# Reading the interface between a nanobody and a lipoprotein

The target is a lipoprotein: MKHRYAMLLVLLLMTGCATSPQAPEPRELAMAAPPEQTLREVVGLLMEEGYVIRRADADQGRVEAVLARWPGYRVEVMVTPEGQGSRTSLTATRSGRPLPPHTLDPLLAELQRRVGLAPR

The starting nanobody, numbered sequentially along its chain: QVQLQESGGGLVQAGGSLRLSCAVSGSVSSVDFYGWYRQAPGKQREFVASISSDGRTYYRDSVKGRFTISRDNAKNTVYLQMNSLKPEDTAVYYCNAIRMNPLLPEGGHNYWGQGTQVTVSS

The predicted pose of the binder on its target:
């Protein structure tokens, strides 16, 4: 009896210590181009990479897209003003789970190449 | 609202050419991207080409050098010139328009035509 209650208490503590699903940690890079130009290049680049654009909202600076082939990434890109340029933030999931933040760094690097690096 | 109507599909032998047209009507001045997608039976719809309102063009790697997207603003028509066609280009081709302006219906950022069949025989 005592060991059964101790096991139940340990299980409850272990489940109570389980973390909630973590929000995807965004990958951010500064861009030399203004937000509108950067957002337009984001849409074009995502299309070329095989994504279907689900939403593109210039006022919010938001693009949502889904890769139309395996592994089926879902991405959200935010573009905000930063100085005379912009800041691009990328989050991505696969099957509802966050990807490691650097998984799509080649995509961000290509975007920077097209719109230019912002100075520090 | 943006309405899109494709035409110009058909049957062509491998190595041949077709030109697809997409007639655009409605709120055409607010469109930020026009594009072409295609879907073969049992496959997901895939990107082919797009042209932004500032004239930048974007292509799927497998069609670069063979396909050309263009726009005639006077006719409100988007074209896809398809050269050196291959059997793997066989699909229904869809015209697409993207509006990035949020002032109109929240879910209405993408507009699609009804599609036109392209069949490339070997």
């Amino acid at each position: 009896m005592k060991h059964r209650y101790a096991m139940l208490l340990v299980l409850l503590l272990m489940t109570g210590c389980a973390t909630s699903p973590q929000a995807p940690e965004p990958r951010e890079l500064a861009m030399a181009a203004p937000p509108e130009q950067t957002l337009r290049e984001v849409v074009g680049l995502l299309m070329e990479e095989g994504y279907v654009i689900r939403r593109a909202d210039a006022d919010q600076g938001r693009v949502e897209a889904v890769l139309a082939r395996w592994p089926g990434y879902r991405v959200e890109v935010m573009v905000t003003p930063e100085g005379q340029g912009s800041r691009t933030s990328l989050t991505a999931t696969r099957s509802g789970r966050p990807l490691p933040p650097h998984t799509l760094d080649p995509l961000l690097a290509e975007l920077q190449r097209r719109v230019g690096l912002a100075p520090r | 609202q943006v309405q899109l109507q494709e035409s110009g599909g058909g049957l062509v032998q491998a190595g041949g050419s077709l030109r697809l047209s997409c007639a655009v009507s409605g709120s055409v001045s607010s469109v930020d991207f026009y594009g072409w997608y295609r879907q073969a039976p049992g496959k997901q719809r895939e990107f082919v080409a797009s042209i932004s309102s500032d004239g930048r063009t974007y292509y799927r790697d497998s069609v670069k050098g063979r396909f050309t997207i263009s726009r005639d603003n006077a006719k409100n028509t988007v074209y896809l010139q398809m050269n050196s066609l291959k059997p793997e280009d066989t699909a229904v081709y869809y015209c697409n328009a993207i509006r990035m302006n949020p002032l109109l219906p929240e879910g209405g950022h993408n507009y699609w035509g009804q599609g036109t069949q392209v069949t490339v025989s070997s």

All structures and binding effects described here are model predictions, and none is an experimental measurement.

## CDR3 and its neighbors

The first candidate changes Y to K at position 59, M to Y at 100, E to D at 106 and H to D at 109. It scores level with the starting design, which remains the baseline.

The binder's M100 lies against the target's L39, A56 and A58, with a backbone hydrogen bond to A58. Tyrosine keeps the packing and adds target V43, but loses the bond. The binder's K59 gains a backbone bond to target E48, while D109 gives up histidine's contacts with target A56 and D57. Position 106 makes no lasting contact either way. Gains and losses may simply cancel.

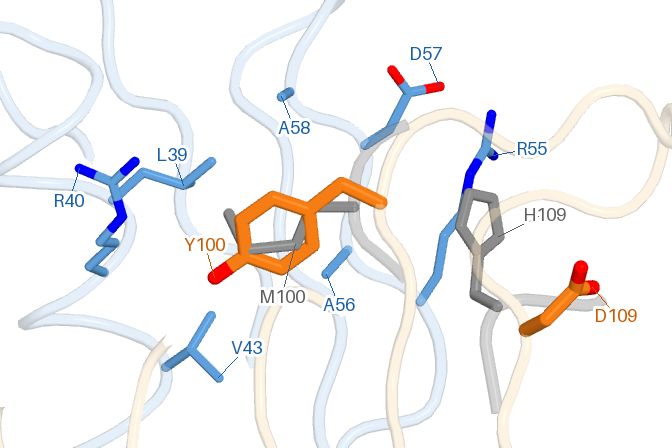
M to Y at 100 and H to D at 109 near target L39, V43, A56, D57 and A58, with old side chains gray, new ones orange and target residues blue. These views use one predicted model apiece and draw its polar contacts as dashes; the description keeps to bonds found in a majority of the models.

The next candidate changes I to V at position 98, in CDR3, and scores below the baseline. Isoleucine rests on the target's I53, and valine touches both I53 and M47. New contacts also appear in the binder's framework, so the contacts do not explain the decline. Isoleucine stays.

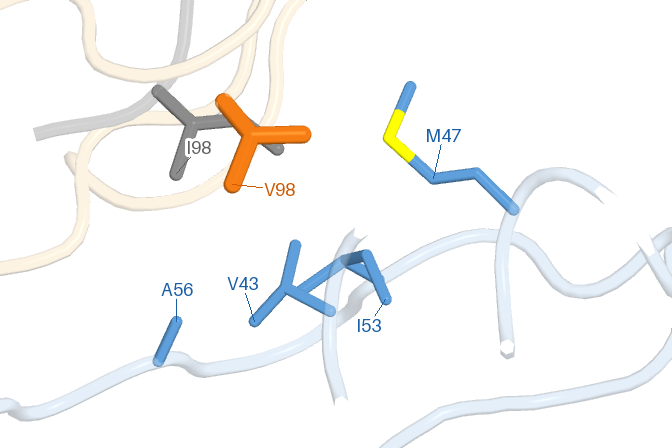
I to V at 98, with target V43, M47, I53 and A56.

Changing R to Y at position 99 gives a candidate that outperforms the baseline in silico by a wide margin, and Y99 is carried forward.

Both side chains only graze the target's A56. The gains are in the framework: the binder's Y37 meets target M47 and hydrogen bonds to the backbone of target Y51, and the binder's Q44 reaches target A68. The effect is probably indirect, perhaps through the shape of CDR3. Even that is uncertain, since the same Y37 bond appeared in the lower-scoring V98 candidate.

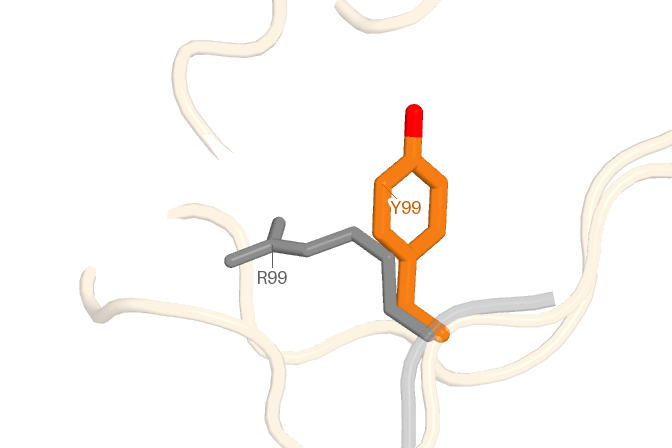
R to Y at 99, with no target residue close enough to be drawn.

Four CDR3 changes come next: I to L at position 98, P to G at 102, L to R at 103 and P to T at 105. Together they score above the baseline, and all four are kept.

The binder's L98 only brushes target V43 and M47, where isoleucine was by now seated against M47 and I53. G102 and T105 come within light reach of target D57 and R55, respectively, which the prolines did not, and position 103 remains out of contact. Elsewhere, the binder's Y37 loses contacts, while its S52 gains target R40 and its Y58 gains target E41. Removing prolines frees the backbone and restores its hydrogen bond donors, which may help the loop settle, but no single change can be credited.

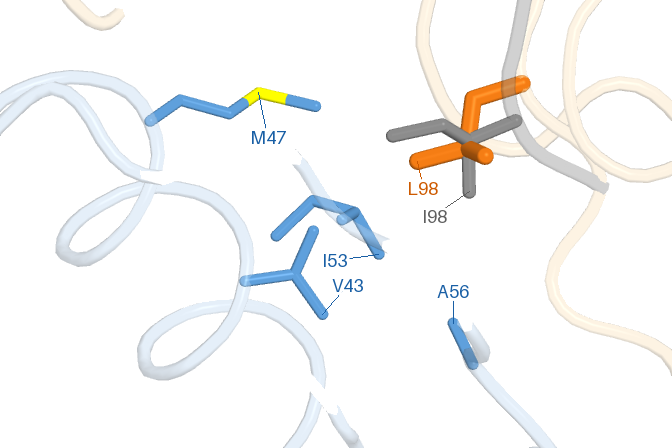
I to L at 98, beside target V43, M47, I53 and A56.

## CDR2 and the target helix

With Y changed to N at position 58, the candidate falls far below the baseline and is set aside.

The binder's Y58 lies along the target's helix, covering E41, G44 and E48 and hydrogen bonding to E41. Asparagine retains only G44, and neighboring CDR2 contacts with target R40 and E48 disappear too. Glycine has no side chain, so G44 leaves a flat patch that suits an aromatic ring. Asparagine is probably too short to cover that patch and reach the glutamates on either side.

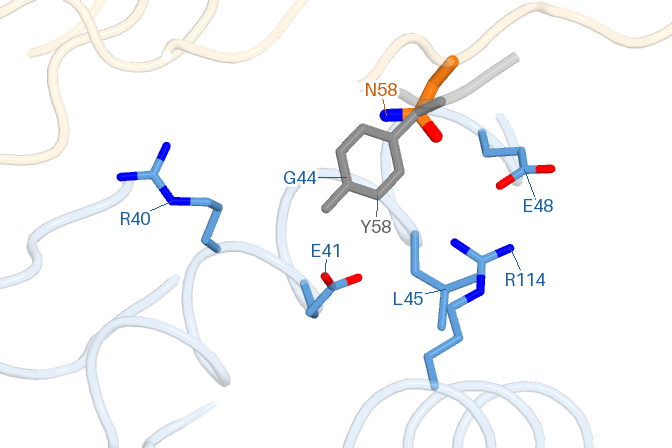
Y to N at 58, against target E41, G44 and E48.

Another candidate combines V to I at position 31, S to D at 52, D to G at 54 and T to P at 105. It underperforms in silico, so the baseline holds.

The binder's S52 touches target R40, and its D54 forms a salt bridge with the same arginine. Neither replacement engages it, so moving the negative charge to position 52 does not preserve the pairing. P105 loses a faint contact with target R55, and position 31 stays clear of the target. The binder's Y58 also lets go of target E41. A looser hold on the helix is a plausible cause, though the changes are not tested separately.

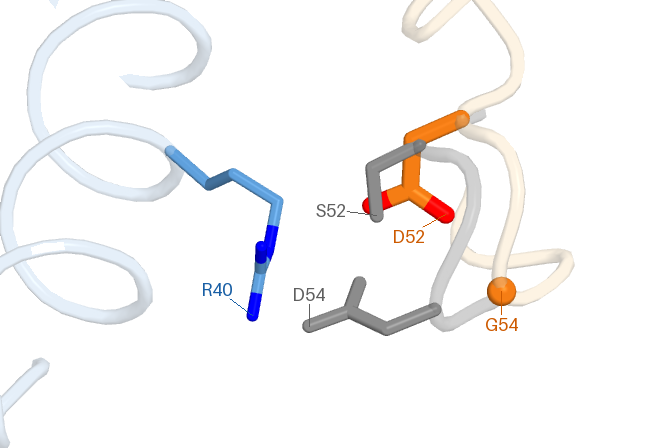
S to D at 52 and D to G at 54, around target R40.

Changing Y to L at position 59 leaves the candidate about even with the baseline, and tyrosine is retained. The binder's Y59 hydrogen bonds to target E48 through its backbone, whereas leucine makes only a glancing contact. The binder's E106 also loses a salt bridge to target R55. Neither interaction seems essential, and position 59 looks far more forgiving than position 58.

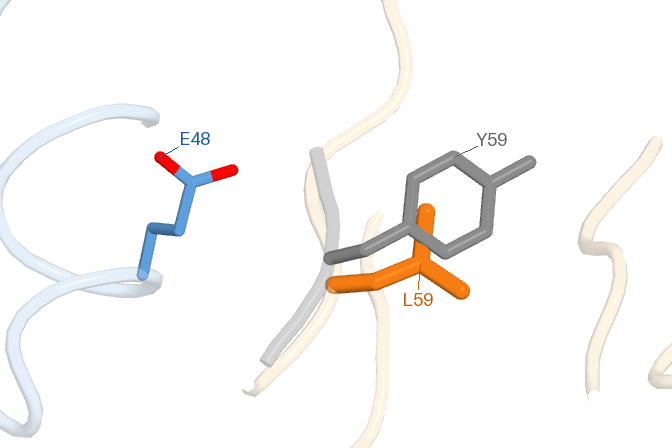
Y to L at 59, next to target E48.

## The edges of CDR2 and CDR3

The following candidate changes S to R at position 53, Y to F at 59, Y to R at 99 and N to S at 101. The result is roughly a tie, and nothing is carried forward.

The binder's R53 puts a positive charge near target R40, which serine had only skimmed. F59 preserves the backbone bond to target E48, and positions 99 and 101 remain in slight contact with target A56, with S101 also nearing D57. Restoring R99 brings no net penalty here, despite the large earlier gain from replacing it. The benefit of tyrosine may depend on the surrounding loop, or the other changes may compensate.

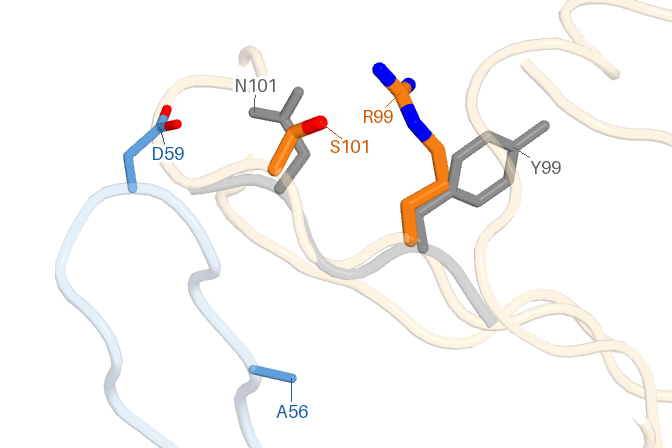
N to S at 101 and Y to R at 99, with target A56 and D59.

A lone change of N to S at position 110 scores much the same as the baseline, which stays in place. Asparagine has only a marginal contact with target I53, and serine has no steady one. The binder's K64 loses its salt bridge to target E48 but also its proximity to the like-charged target R114, which may be an even trade.

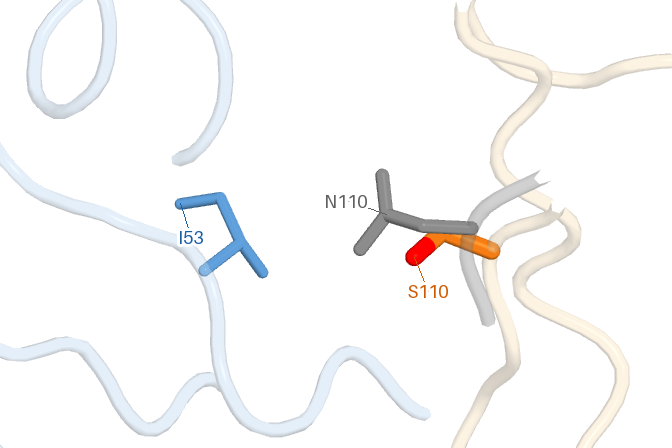
N to S at 110, near target I53.

## The aromatic positions and the end of CDR3

Pairing Y to L at position 58 with H to T at 109 produces a candidate that underperforms heavily in silico. Both changes are dropped.

The binder's L58 still reaches target G44 and E48, but has no hydroxyl for E41 and loses that residue altogether. The binder's F33 and S52 also leave target R40. Meanwhile T109 lies against target R55 and A56 and bonds to the A56 backbone, where histidine had no stable contact. Given the asparagine result, losing Y58 is the likelier cause, and added CDR3 contacts do not appear to make up for it.

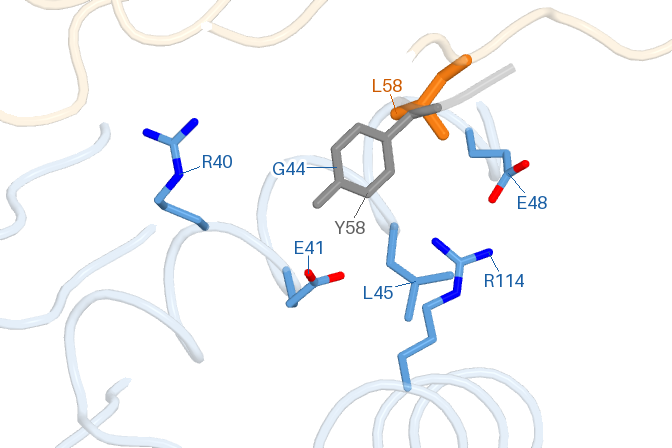
Y to L at 58, facing target E41, G44 and E48.

Next, F changes to L at position 33 and L to P at 98. This candidate scores far below the baseline and is not kept.

It has no reliably predicted binding pose, so only the old contacts can guide us. The binder's F33, in CDR1, spreads across target R40, V43, G44 and M47, while L98 lightly touches V43 and M47. Leucine may cover this largely nonpolar surface less well than a ring, and proline may distort the base of CDR3. Either could be responsible.

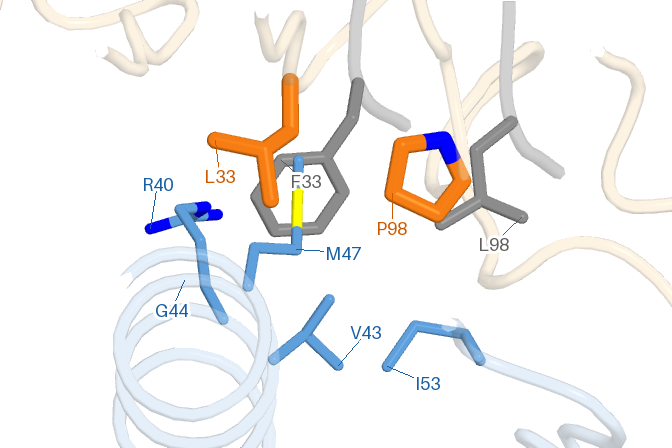
F to L at 33 and L to P at 98, with target R40, V43, G44, M47 and I53.

Changing H to S at position 109 and N to D at 110 yields a candidate that outperforms the baseline in silico and replaces it.

Neither new residue holds on to the target, and the old pair offered only N110's slight touch on target I53. The gains come earlier in the loop. The binder's G102 now makes backbone hydrogen bonds with target R55 and A56, and its T105 bonds to the backbone of target I53, although its E106 loses the salt bridge to R55. The two changes may let CDR3 align with the target's strand, an indirect effect that cannot be assigned to either alone.

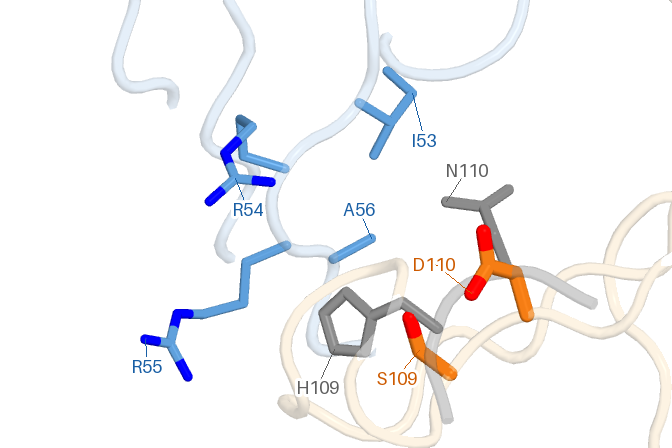
H to S at 109 and N to D at 110, with target I53, R54, R55 and A56.

## Around target R40 and along the strand

A broader candidate changes D to W at position 32, F to S at 33, D to S at 54 and T to N at 105. It lands far below the baseline and is discarded.

The prediction cannot place it on the target with confidence. In the baseline, the binder's D32 and D54 sit at the fringe of target R40, F33 covers the helix, and T105 bonds to the backbone of target I53 and R54. The changes remove negative charge near an arginine, add bulk at 32 and swap a ring for a small polar group. This fits an important role for F33 without isolating it.

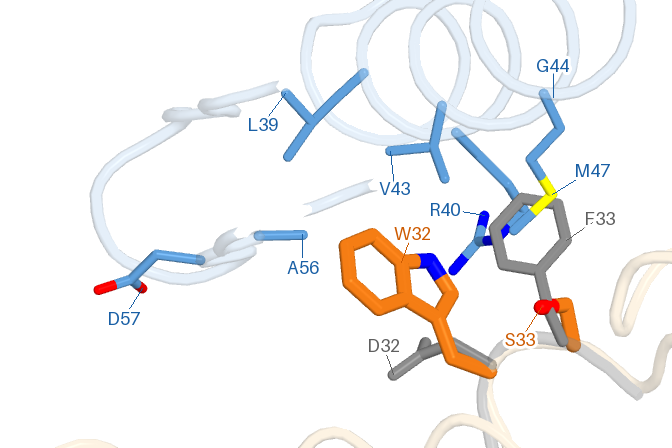
D to W at 32 and F to S at 33, with the variant laid onto the earlier design's pose beside target R40, V43, G44 and M47.

With S to G at position 52 and Y to L at 58, the candidate underperforms sharply in silico, leaving the baseline unchanged. Its pose is also too uncertain to read. Glycine removes the side chain that meets target R40, and leucine cannot reproduce tyrosine's hydrogen bond to target E41. Every candidate lacking the binder's Y58 has fared much worse, though G52 may contribute here.

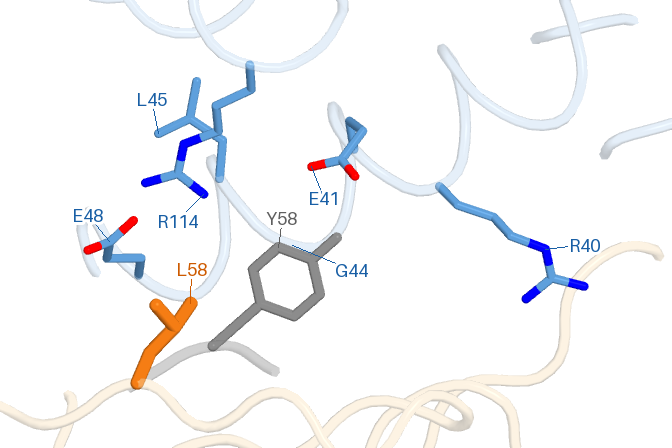
Y to L at 58, shown with target R40, E41, G44 and E48.

Changing D to G at position 54, G to P at 102, R to G at 103 and T to P at 105 gives a candidate that scores below the baseline and is not adopted.

The binder's P102 loses glycine's backbone bonds to target R55 and A56, and P105 loses threonine's bonds to target I53 and R54. G54 and G103 give up light contacts with target R40 and the strand, respectively. The binder's N101 and L104 lose contacts with the strand as well. Proline has no backbone NH and restricts the loop's shape, so disrupted strand pairing is a reasonable, though unisolated, explanation.

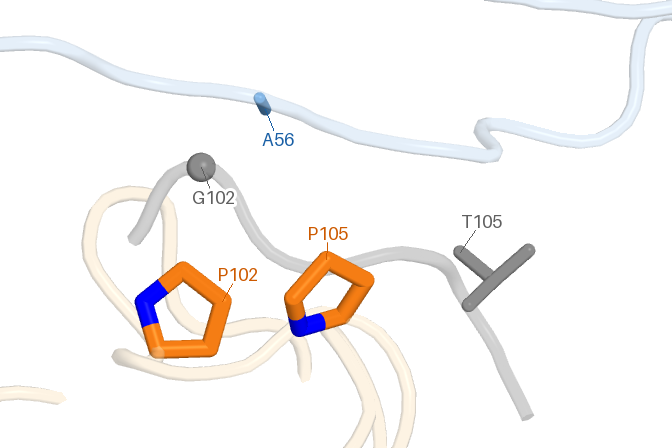
G to P at 102 and T to P at 105 near target A56, with the old binder laid onto the new pose.

## The whole interface

The best design overall carries L98, Y99, G102, R103, T105, S109 and D110. It scores far above the start, and its interface is confidently predicted.

Its sequence is: QVQLQESGGGLVQAGGSLRLSCAVSGSVSSVDFYGWYRQAPGKQREFVASISSDGRTYYRDSVKGRFTISRDNAKNTVYLQMNSLKPEDTAVYYCNALYMNGRLTEGGSDYWGQGTQVTVSS

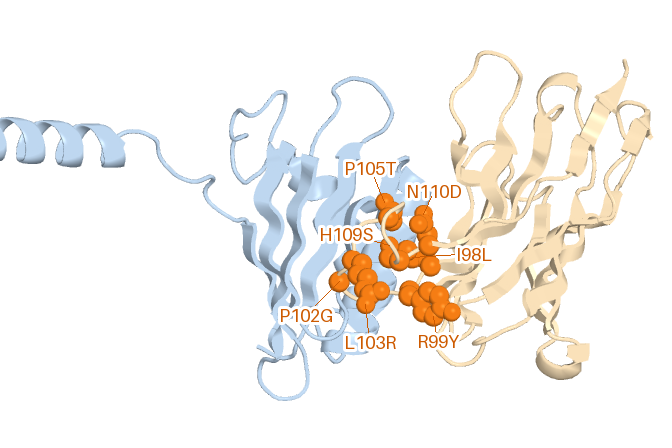
The final complex, with the target pale blue, the binder pale orange and side chains that differ from the start as orange spheres.

The predictions favor a binder that covers the target's helix with aromatic rings. The clearest case is the binder's Y58, with its ring over target G44 and its hydroxyl available to E41. Binder F33 appears to play a similar role over target V43 and M47, although it is never changed alone. Binder F47 against target M47 and E48, and binder R56 paired with target E41, complete this face but are untested. Near target R40, the favored design keeps small polar serines at binder positions 52 and 53 and an aspartate at 54.

Along the target's strand, the predictions favor a CDR3 that can make backbone hydrogen bonds, with G102 and T105 following target I53 through A56. Binder position 100 suits a large hydrophobic side chain against target L39, V43 and A58. Y99 and the S109 and D110 pair seem to help indirectly, while position 59 tolerates several side chains.

The changes to avoid, by these predictions, are replacing binder Y58 with asparagine or leucine and shortening I98 to valine. With less certainty, they also argue against losing the ring at 33, stripping the contacts around target R40, and placing proline at binder positions 98, 102 or 105.